Nanobody replacements against a Paniceae zinc-binding domain protein

A tryptophan, with its broad aromatic side chain, stands out among the charged and polar residues of this largely helical site. The target is a reverse transcriptase zinc-binding domain-containing protein from Paniceae grasses, possibly a single domain of it, and the binder is a 114-residue nanobody. All structures and binding outcomes here are computed, not measured.

Target sequence: MSRQWPCNPVCSLCNQEQETAAHLVLHCSFARQVWERMEEWTQQLVRLPENGIEIVDWWQKELVQLPKKTRKLKAAMMMYCAWNLLKERNRRVFEQKIKNPAEVMQEIKLEVDTRKLACGGPEFS

Starting nanobody: QVQLVESGGGLVQVGGSLRLSCVVSGSVSDRYTIGWYRQAPGKRREMVADIARSGNAAYAGSVKGRFTISRDNAKKTSYLQMNNVKPEDTGVYYCRLDNLYDYWGQGTQVTVSS

Backbone model:
Amino acid sequence: MSRQWPCNPVCSLCNQEQETAAHLVLHCSFARQVWERMEEWTQQLVRLPENGIEIVDWWQKELVQLPKKTRKLKAAMMMYCAWNLLKERNRRVFEQKIKNPAEVMQEIKLEVDTRKLACGGPEFS
Amino acid sequence: QVQLVESGGGLVQVGGSLRLSCVVSGSVSDRYTIGWYRQAPGKRREMVADIARSGNAAYAGSVKGRFTISRDNAKKTSYLQMNNVKPEDTGVYYCRLDNLYDYWGQGTQVTVSS
Repeated sequence: MSRQWPCNPVCSLCNQEQETAAHLVLHCSFARQVWERMEEWTQQLVRLPENGIEIVDWWQKELVQLPKKTRKLKAAMMMYCAWNLLKERNRRVFEQKIKNPAEVMQEIKLEVDTRKLACGGPEFS
Repeated sequence: QVQLVESGGGLVQVGGSLRLSCVVSGSVSDRYTIGWYRQAPGKRREMVADIARSGNAAYAGSVKGRFTISRDNAKKTSYLQMNNVKPEDTGVYYCRLDNLYDYWGQGTQVTVSS
């Protein structure tokens, strides 16, 4: 512990709390604004993560006891959102460029549409 | 059954103000994001602002600080307050109920004159 690099001071997305994987992806106030939009966009297929849940527990809880097609679709949506939060964090840290939660959401929608065209995957009902 | 109707468009002078309204009707849950988009002649439709049910709003860089989006969930209405308008703000303004079904209003024309 005394020999490791200094901890990341503040999450670059919210500028309020220490950056951890669970904070960045699930609990950051910025992340929650994106998840809220995902929940509304997917008509509650994807849900806003509950406070304090760990990533592994969240993943399992949200995907348990679903039909195979629904589980694959929901898991893909959850991954697109998490991935785009990581990309936005990297954009801010390494490129000093910023997107707001709505713009991150538009990137997620674009990736979803591009994947459907390339793979011919299932549609939302 | 879901319908969105915009109103409040018209002529406004550069530097002036205008308030747009969008009324959502039909059978919808109350858990939706309402967005405002605009389309200038010869351009693609672009996002102006959106607002989640909670009131969390986001703005395009071109309008940040000049426009304010709000919503009244009881009236199922979103408002776009446009202040200090510029010629670049001219276009048809659409509201959108942002979900997988892409419900859009008919649009309302805003024309900024010098």

Numbering runs sequentially along each chain, without an antibody scheme. The tryptophan is the target's Trp41, which meets the binder's CDR3. The target's Glu36, Arg37 and Glu40 face CDR1 and CDR2, while its Asn100, Gln106 and Lys109 supply a second stretch of contacts. Each mutant is compared with the parent, meaning the best design so far, and every replacement is in the binder.

Arg31Met with Thr33Asn, both in CDR1, appears to impair predicted binding severely. In the parent, Arg31 rests against the target's Gln44 and Thr33 hydrogen-bonds with its Glu40. The mutant has no reliable placement on the target. Disturbing the Glu40 bonds is a plausible cause, but this pair cannot separate the two replacements.

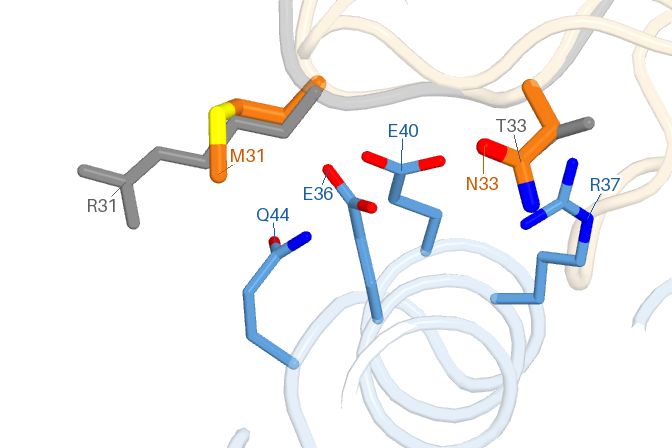
Arg31Met and Thr33Asn laid onto the parent's pose near target Glu36, Arg37, Glu40 and Gln44, with old side chains gray, new ones orange and target residues blue. Throughout, dashed lines are the polar contacts of just the one model drawn; some don't hold up in repeat predictions, and the text doesn't count them.

Tyr32Asp in CDR1 with Asp50Ser in CDR2 is predicted to be unfavorable. Tyr32 only grazes the target's Glu40, whereas Asp50 forms a salt bridge with its Arg37. The mutant docks differently, with Ser50 against the target's Leu110 and hydrogen-bonded to Thr114, and Asp32 brushing Arg115. Losing the salt bridge may release the original pose, though either replacement could contribute.

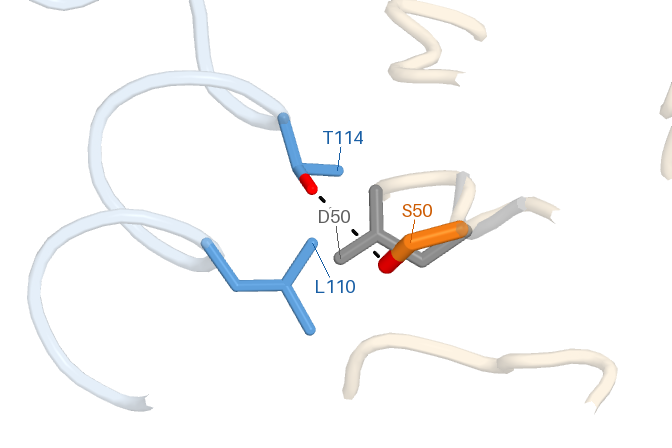
Asp50Ser near target Leu110 and Thr114, with the parent laid onto the new pose.

If Asn56Ser in CDR2 and Tyr101Arg in CDR3 were made, modelled binding would probably improve. Asn56 touches the target's Gln33 and hydrogen-bonds to Glu36. The shorter serine bonds to Gln33 and Arg37 instead, keeping a backbone hydrogen bond with Arg37. Tyr101 lies against the target's Gln43, while Arg101 merely skims Ser125. The binder's Met47 and Asp50 also gain contact with the target's Glu103 and Ala102, respectively. Serine may allow a closer fit, but the gain belongs to the pair, and this mutant becomes the parent.

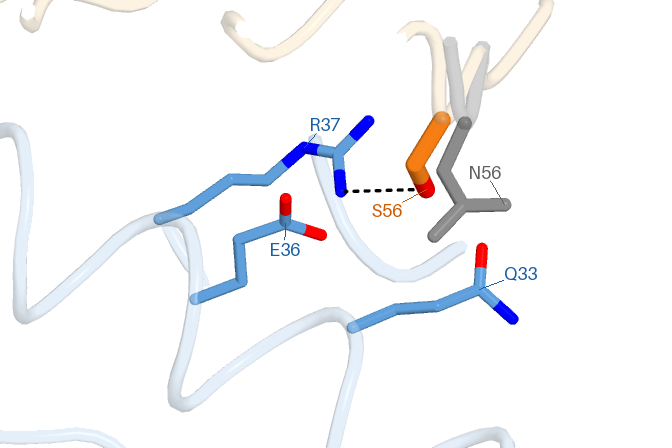
Asn56Ser beside target Gln33, Glu36 and Arg37.

Ser56Thr appears to impair binding in the prediction. Threonine keeps the backbone bond with the target's Arg37 and touches Gln33, but loses serine's other hydrogen bonds to both. The new contacts of the binder's Met47 and Asp50 disappear too. The added methyl group probably keeps the hydroxyl from sitting as it does in serine.

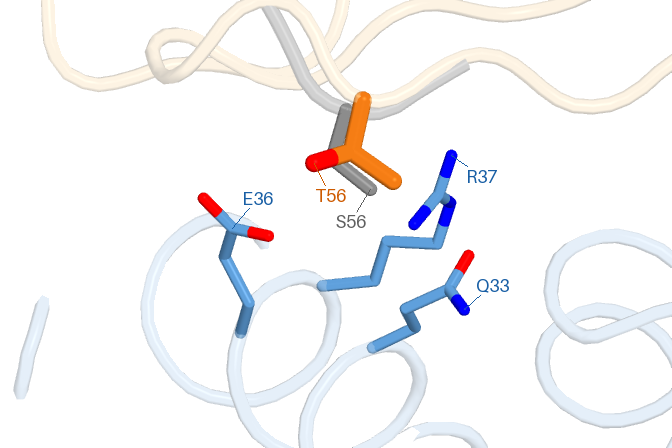
Ser56Thr beside target Gln33, Glu36 and Arg37.

Asp98Thr in CDR3 is computed to be strongly unfavorable. Asp98 forms a salt bridge with the target's Lys109, which neutral threonine cannot replace, and no dependable pose emerges. The charge pair seems to help anchor the loop.

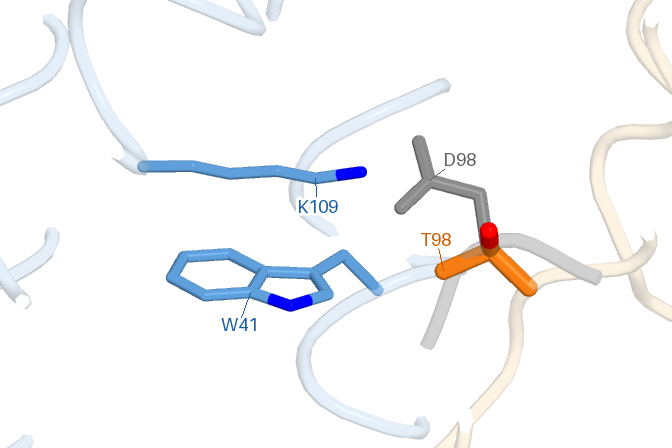
Asp98Thr with target Trp41 and Lys109.

If Ala52Lys were made in CDR2, predicted binding would probably be badly compromised. Ala52 sits against the target's Glu36, so a positive charge might look attractive, yet the mutant finds no convincing pose. There is probably too little room for lysine where a methyl group fits.

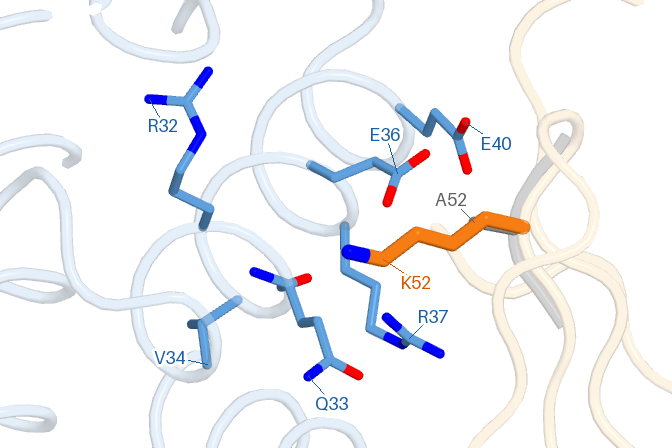
Ala52Lys laid onto the parent's pose near target Arg32, Gln33, Val34, Glu36, Arg37 and Glu40.

Arg101Gly appears to leave predicted binding about the same. Arg101 hardly reaches the target's Ser125, and glycine makes no lasting contact, so this side chain seems to contribute little. The parent keeps arginine.

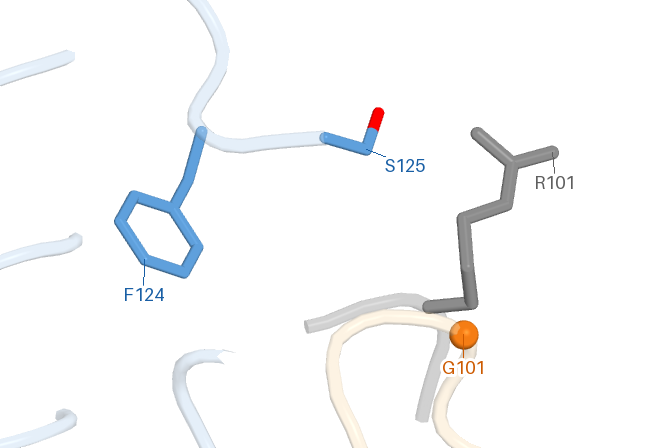
Arg101Gly near target Phe124 and Ser125.

Ala52His is strongly unfavorable in the model. Alanine's contact with the target's Glu36 gives way to a complex with no trustworthy pose. A compact ring fares as poorly as lysine's flexible chain, which points to size as the shared problem.

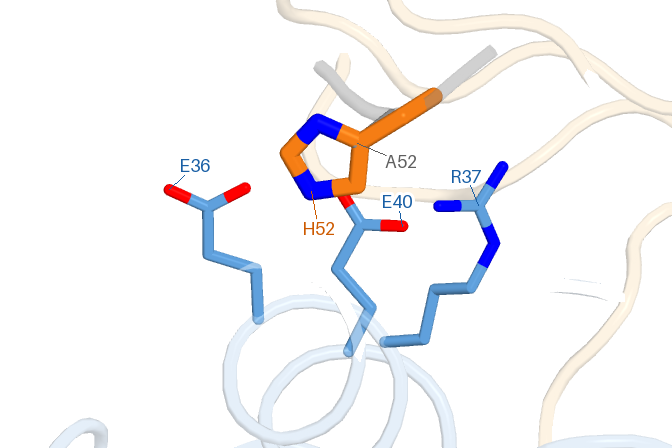
Ala52His near target Glu36, Arg37 and Glu40.

If Thr33Ser were made, computed binding would probably be severely compromised. Serine retains the hydroxyl that threonine offers the target's Glu40, but the mutant cannot be placed reliably. Threonine's methyl branch may orient that hydroxyl or support the loop. Changing this position alone is enough for a large loss, which could also account for the Arg31Met and Thr33Asn result.

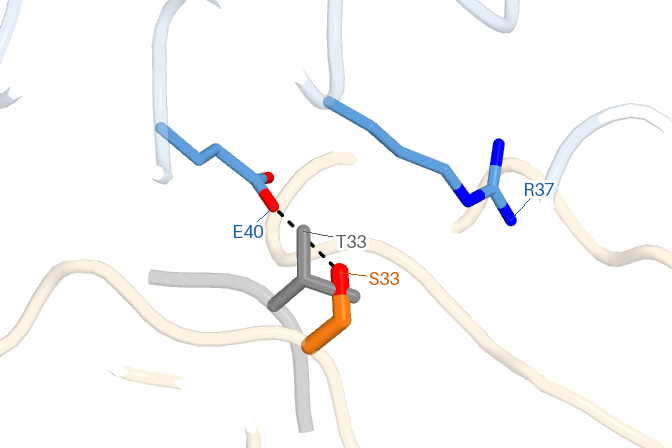
Thr33Ser near target Arg37 and Glu40.

Arg96Asp in CDR3 appears to weaken predicted binding. Arg96 lies close to the target's Lys109, a like-charge pairing that reversal might be expected to fix. However, Asp96 makes no sustained target contact, and the binder's Leu100 loses its packing against the target's Trp41. Arginine may help shape CDR3 in a way that outweighs the repulsion.

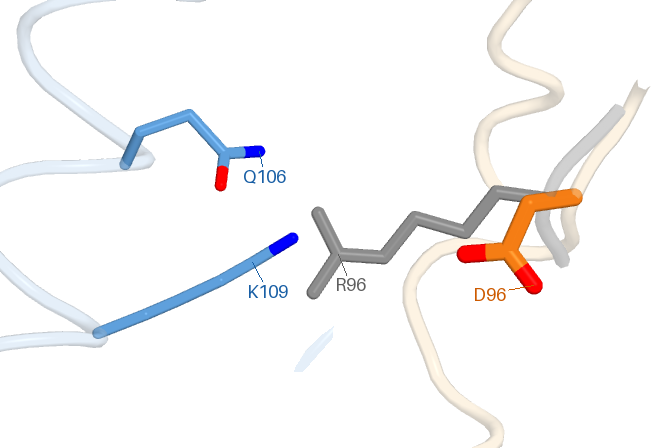
Arg96Asp near target Gln106 and Lys109.

Ser54Met in CDR2 is predicted to be highly unfavorable. Serine hydrogen-bonds to the target's Glu36, while methionine only brushes Glu36 and Glu40, and the binder's Asp50 loses contact with the target's Ala102. A long nonpolar side chain seems a poor substitute for a small hydroxyl beside these acids.

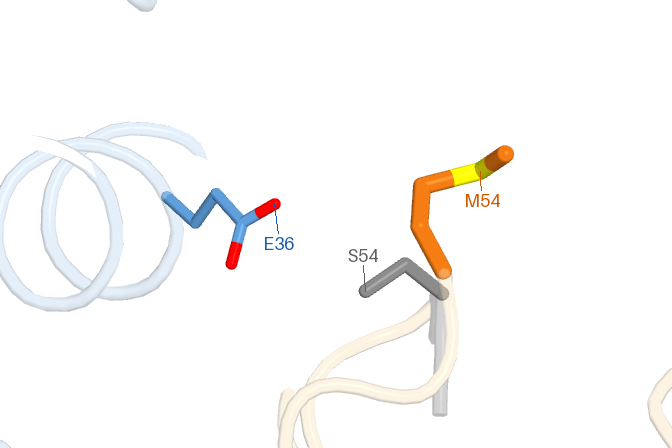
Ser54Met beside target Glu36.

If Ser54Lys were made, modelled binding would probably suffer greatly. Lysine complements the target's Glu36 in charge, but it scarcely touches that residue and forms no salt bridge to replace serine's hydrogen bond. It is probably too long for so near a partner.

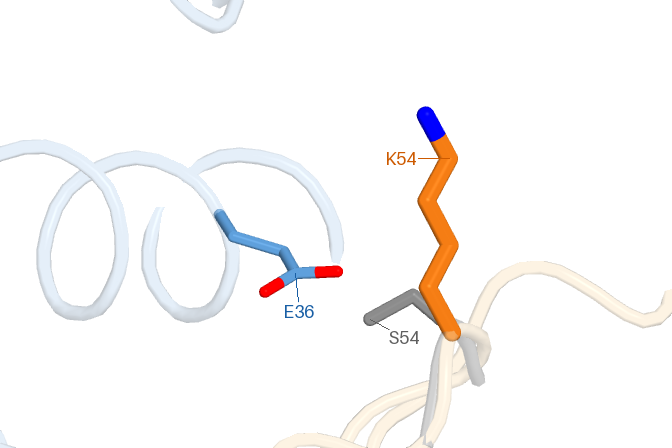
Ser54Lys beside target Glu36.

Tyr59His in CDR2 appears to improve predicted binding. Both residues make the same backbone hydrogen bond with the target's Asn100, so the contacts do not explain the gain. His59 is carried into the parent.

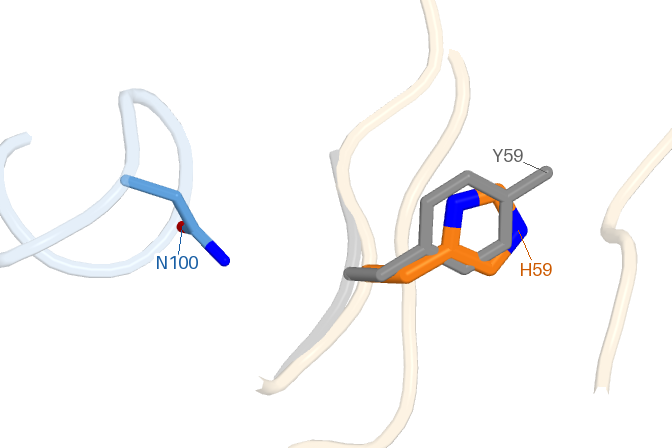
Tyr59His beside target Asn100.

Ala58Gly in CDR2 has essentially no computed effect. Alanine packs against the target's Asn100, whereas glycine makes only glancing contact with Arg37, Asn100 and Ala102. The binder's Met47 gains contact with the target's Gln106, and its Gly61 a backbone hydrogen bond with Glu103. These shifts may offset one another, and alanine stays.

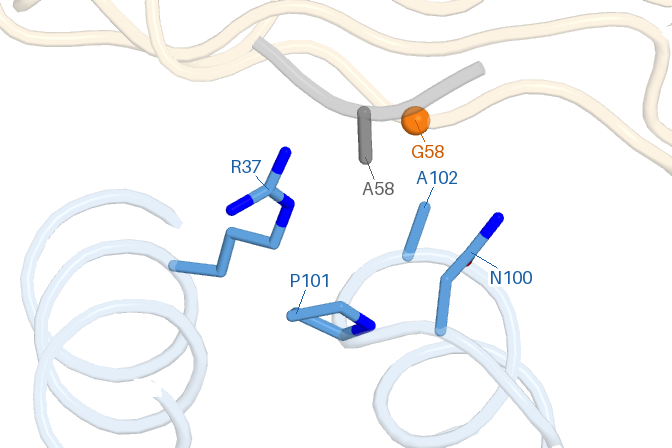
Ala58Gly near target Arg37, Asn100, Pro101 and Ala102.

If Arg53Tyr were made in CDR2, predicted binding would probably improve. The backbone hydrogen bond with the target's Glu40 persists. The new contacts arise elsewhere, between the binder's Arg31 and the target's Glu40 and between the binder's Asn99 and the target's Gln43. The ring may therefore act indirectly, by settling the neighboring loops. This mutant becomes the parent.

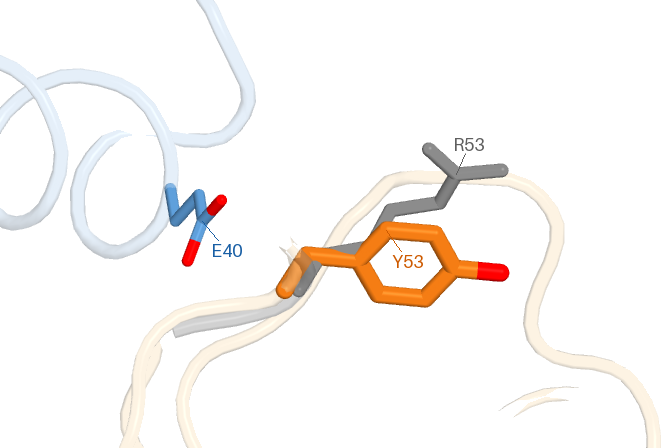
Arg53Tyr beside target Glu40.

Tyr53Glu appears to impair modelled binding severely. The backbone bond with the target's Glu40 again survives, and the binder's Arg31 even gains a salt bridge with the target's Glu39. The likely cost is a negative charge next to an acidic helix face, which neither arginine nor tyrosine brings.

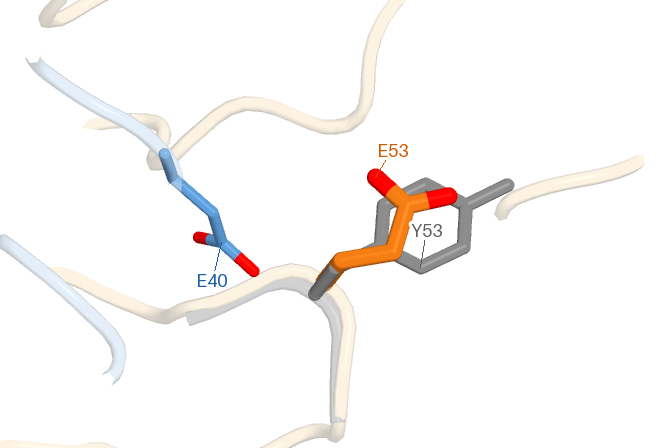
Tyr53Glu beside target Glu40.

Ser54Asn is computed to be strongly unfavorable. Asparagine hydrogen-bonds to the target's Glu36, as serine does, so the contacts leave the loss unexplained. Taken with methionine and lysine, it suggests that the position needs serine's small size as well as a hydrogen bond donor.

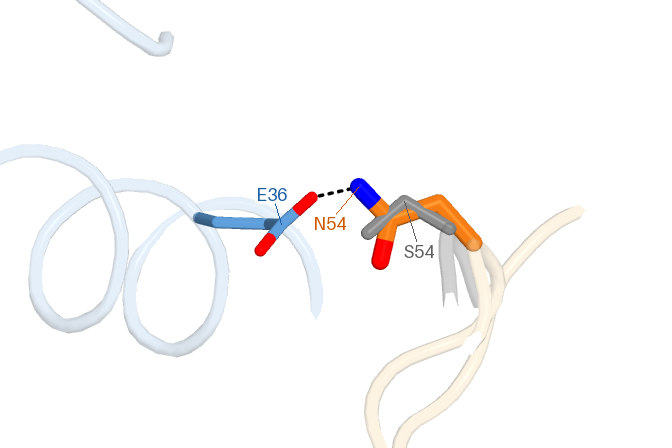
Ser54Asn beside target Glu36.

If Asp98Tyr were made, predicted binding would probably be badly compromised. Tyrosine gives up the salt bridge with the target's Lys109 and leans on its Trp41 and Met105. The binder's Tyr37 gains packing on the target's Gln106, and Asn99 swaps its packing on Trp41 for a backbone hydrogen bond. Meanwhile, the binder's Leu100 loses its main-chain bond with Trp41, and Arg31 loses contact with the target's Glu40. As with threonine, the missing charge is the likely cause, and aromatic contact does not make up for it.

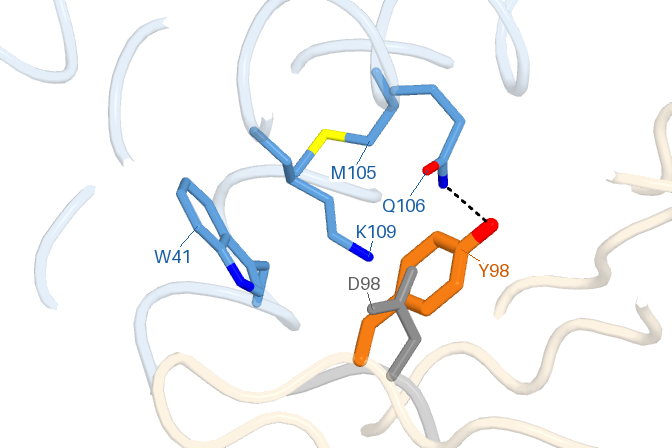
Asp98Tyr among target Trp41, Met105, Gln106 and Lys109.

The best design is the Arg53Tyr mutant, which also carries Asn56Ser, Tyr59His and Tyr101Arg. It is predicted to bind far better than the starting nanobody, with a well-defined modelled interface.

Final nanobody: QVQLVESGGGLVQVGGSLRLSCVVSGSVSDRYTIGWYRQAPGKRREMVADIAYSGSAAHAGSVKGRFTISRDNAKKTSYLQMNNVKPEDTGVYYCRLDNLRDYWGQGTQVTVSS

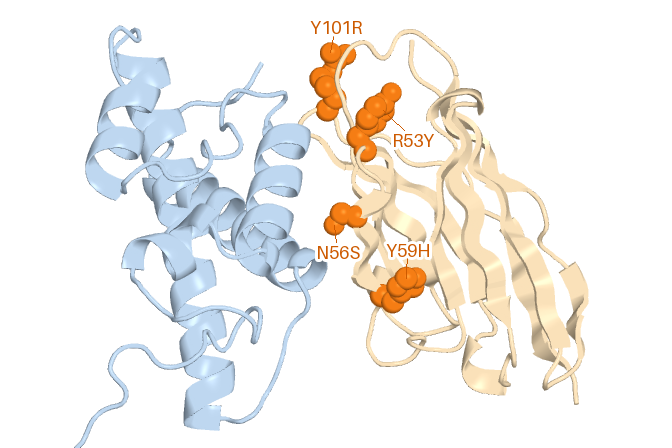
The whole final complex, with the target pale blue, the binder pale orange and side chains that differ from the start as orange spheres.

Along the target's helix from Gln33 to Glu40, the predictions favor small, precisely fitting binder side chains: Thr33 bonded to Glu40, Ala52 against Glu36, Ser54 bonded to Glu36, and Ser56 bonded to Gln33. They also favor the binder's Asp98 opposite the target's Lys109 and, less certainly because it was never changed alone, Asp50 opposite Arg37. The binder's Leu100 covers the target's Trp41, Thr42 and Phe124, and its framework Tyr37 and Met47 meet the helix bearing Ala102, Glu103 and Gln106, though none of these three binder residues was varied. Tyrosine at binder position 53 and histidine at 59 are preferred for reasons that may be indirect, while 58 and 101 tolerate glycine.

The predictions argue against larger side chains at binder positions 52 and 54, an acid at 53, and removing the acid at 98. Even conservative swaps, such as Thr33Ser and Ser56Thr, carry a computed cost. Charge complementarity alone is a poor guide, since neither lysine near the target's Glu36 nor aspartate in place of the binder's Arg96 is favored.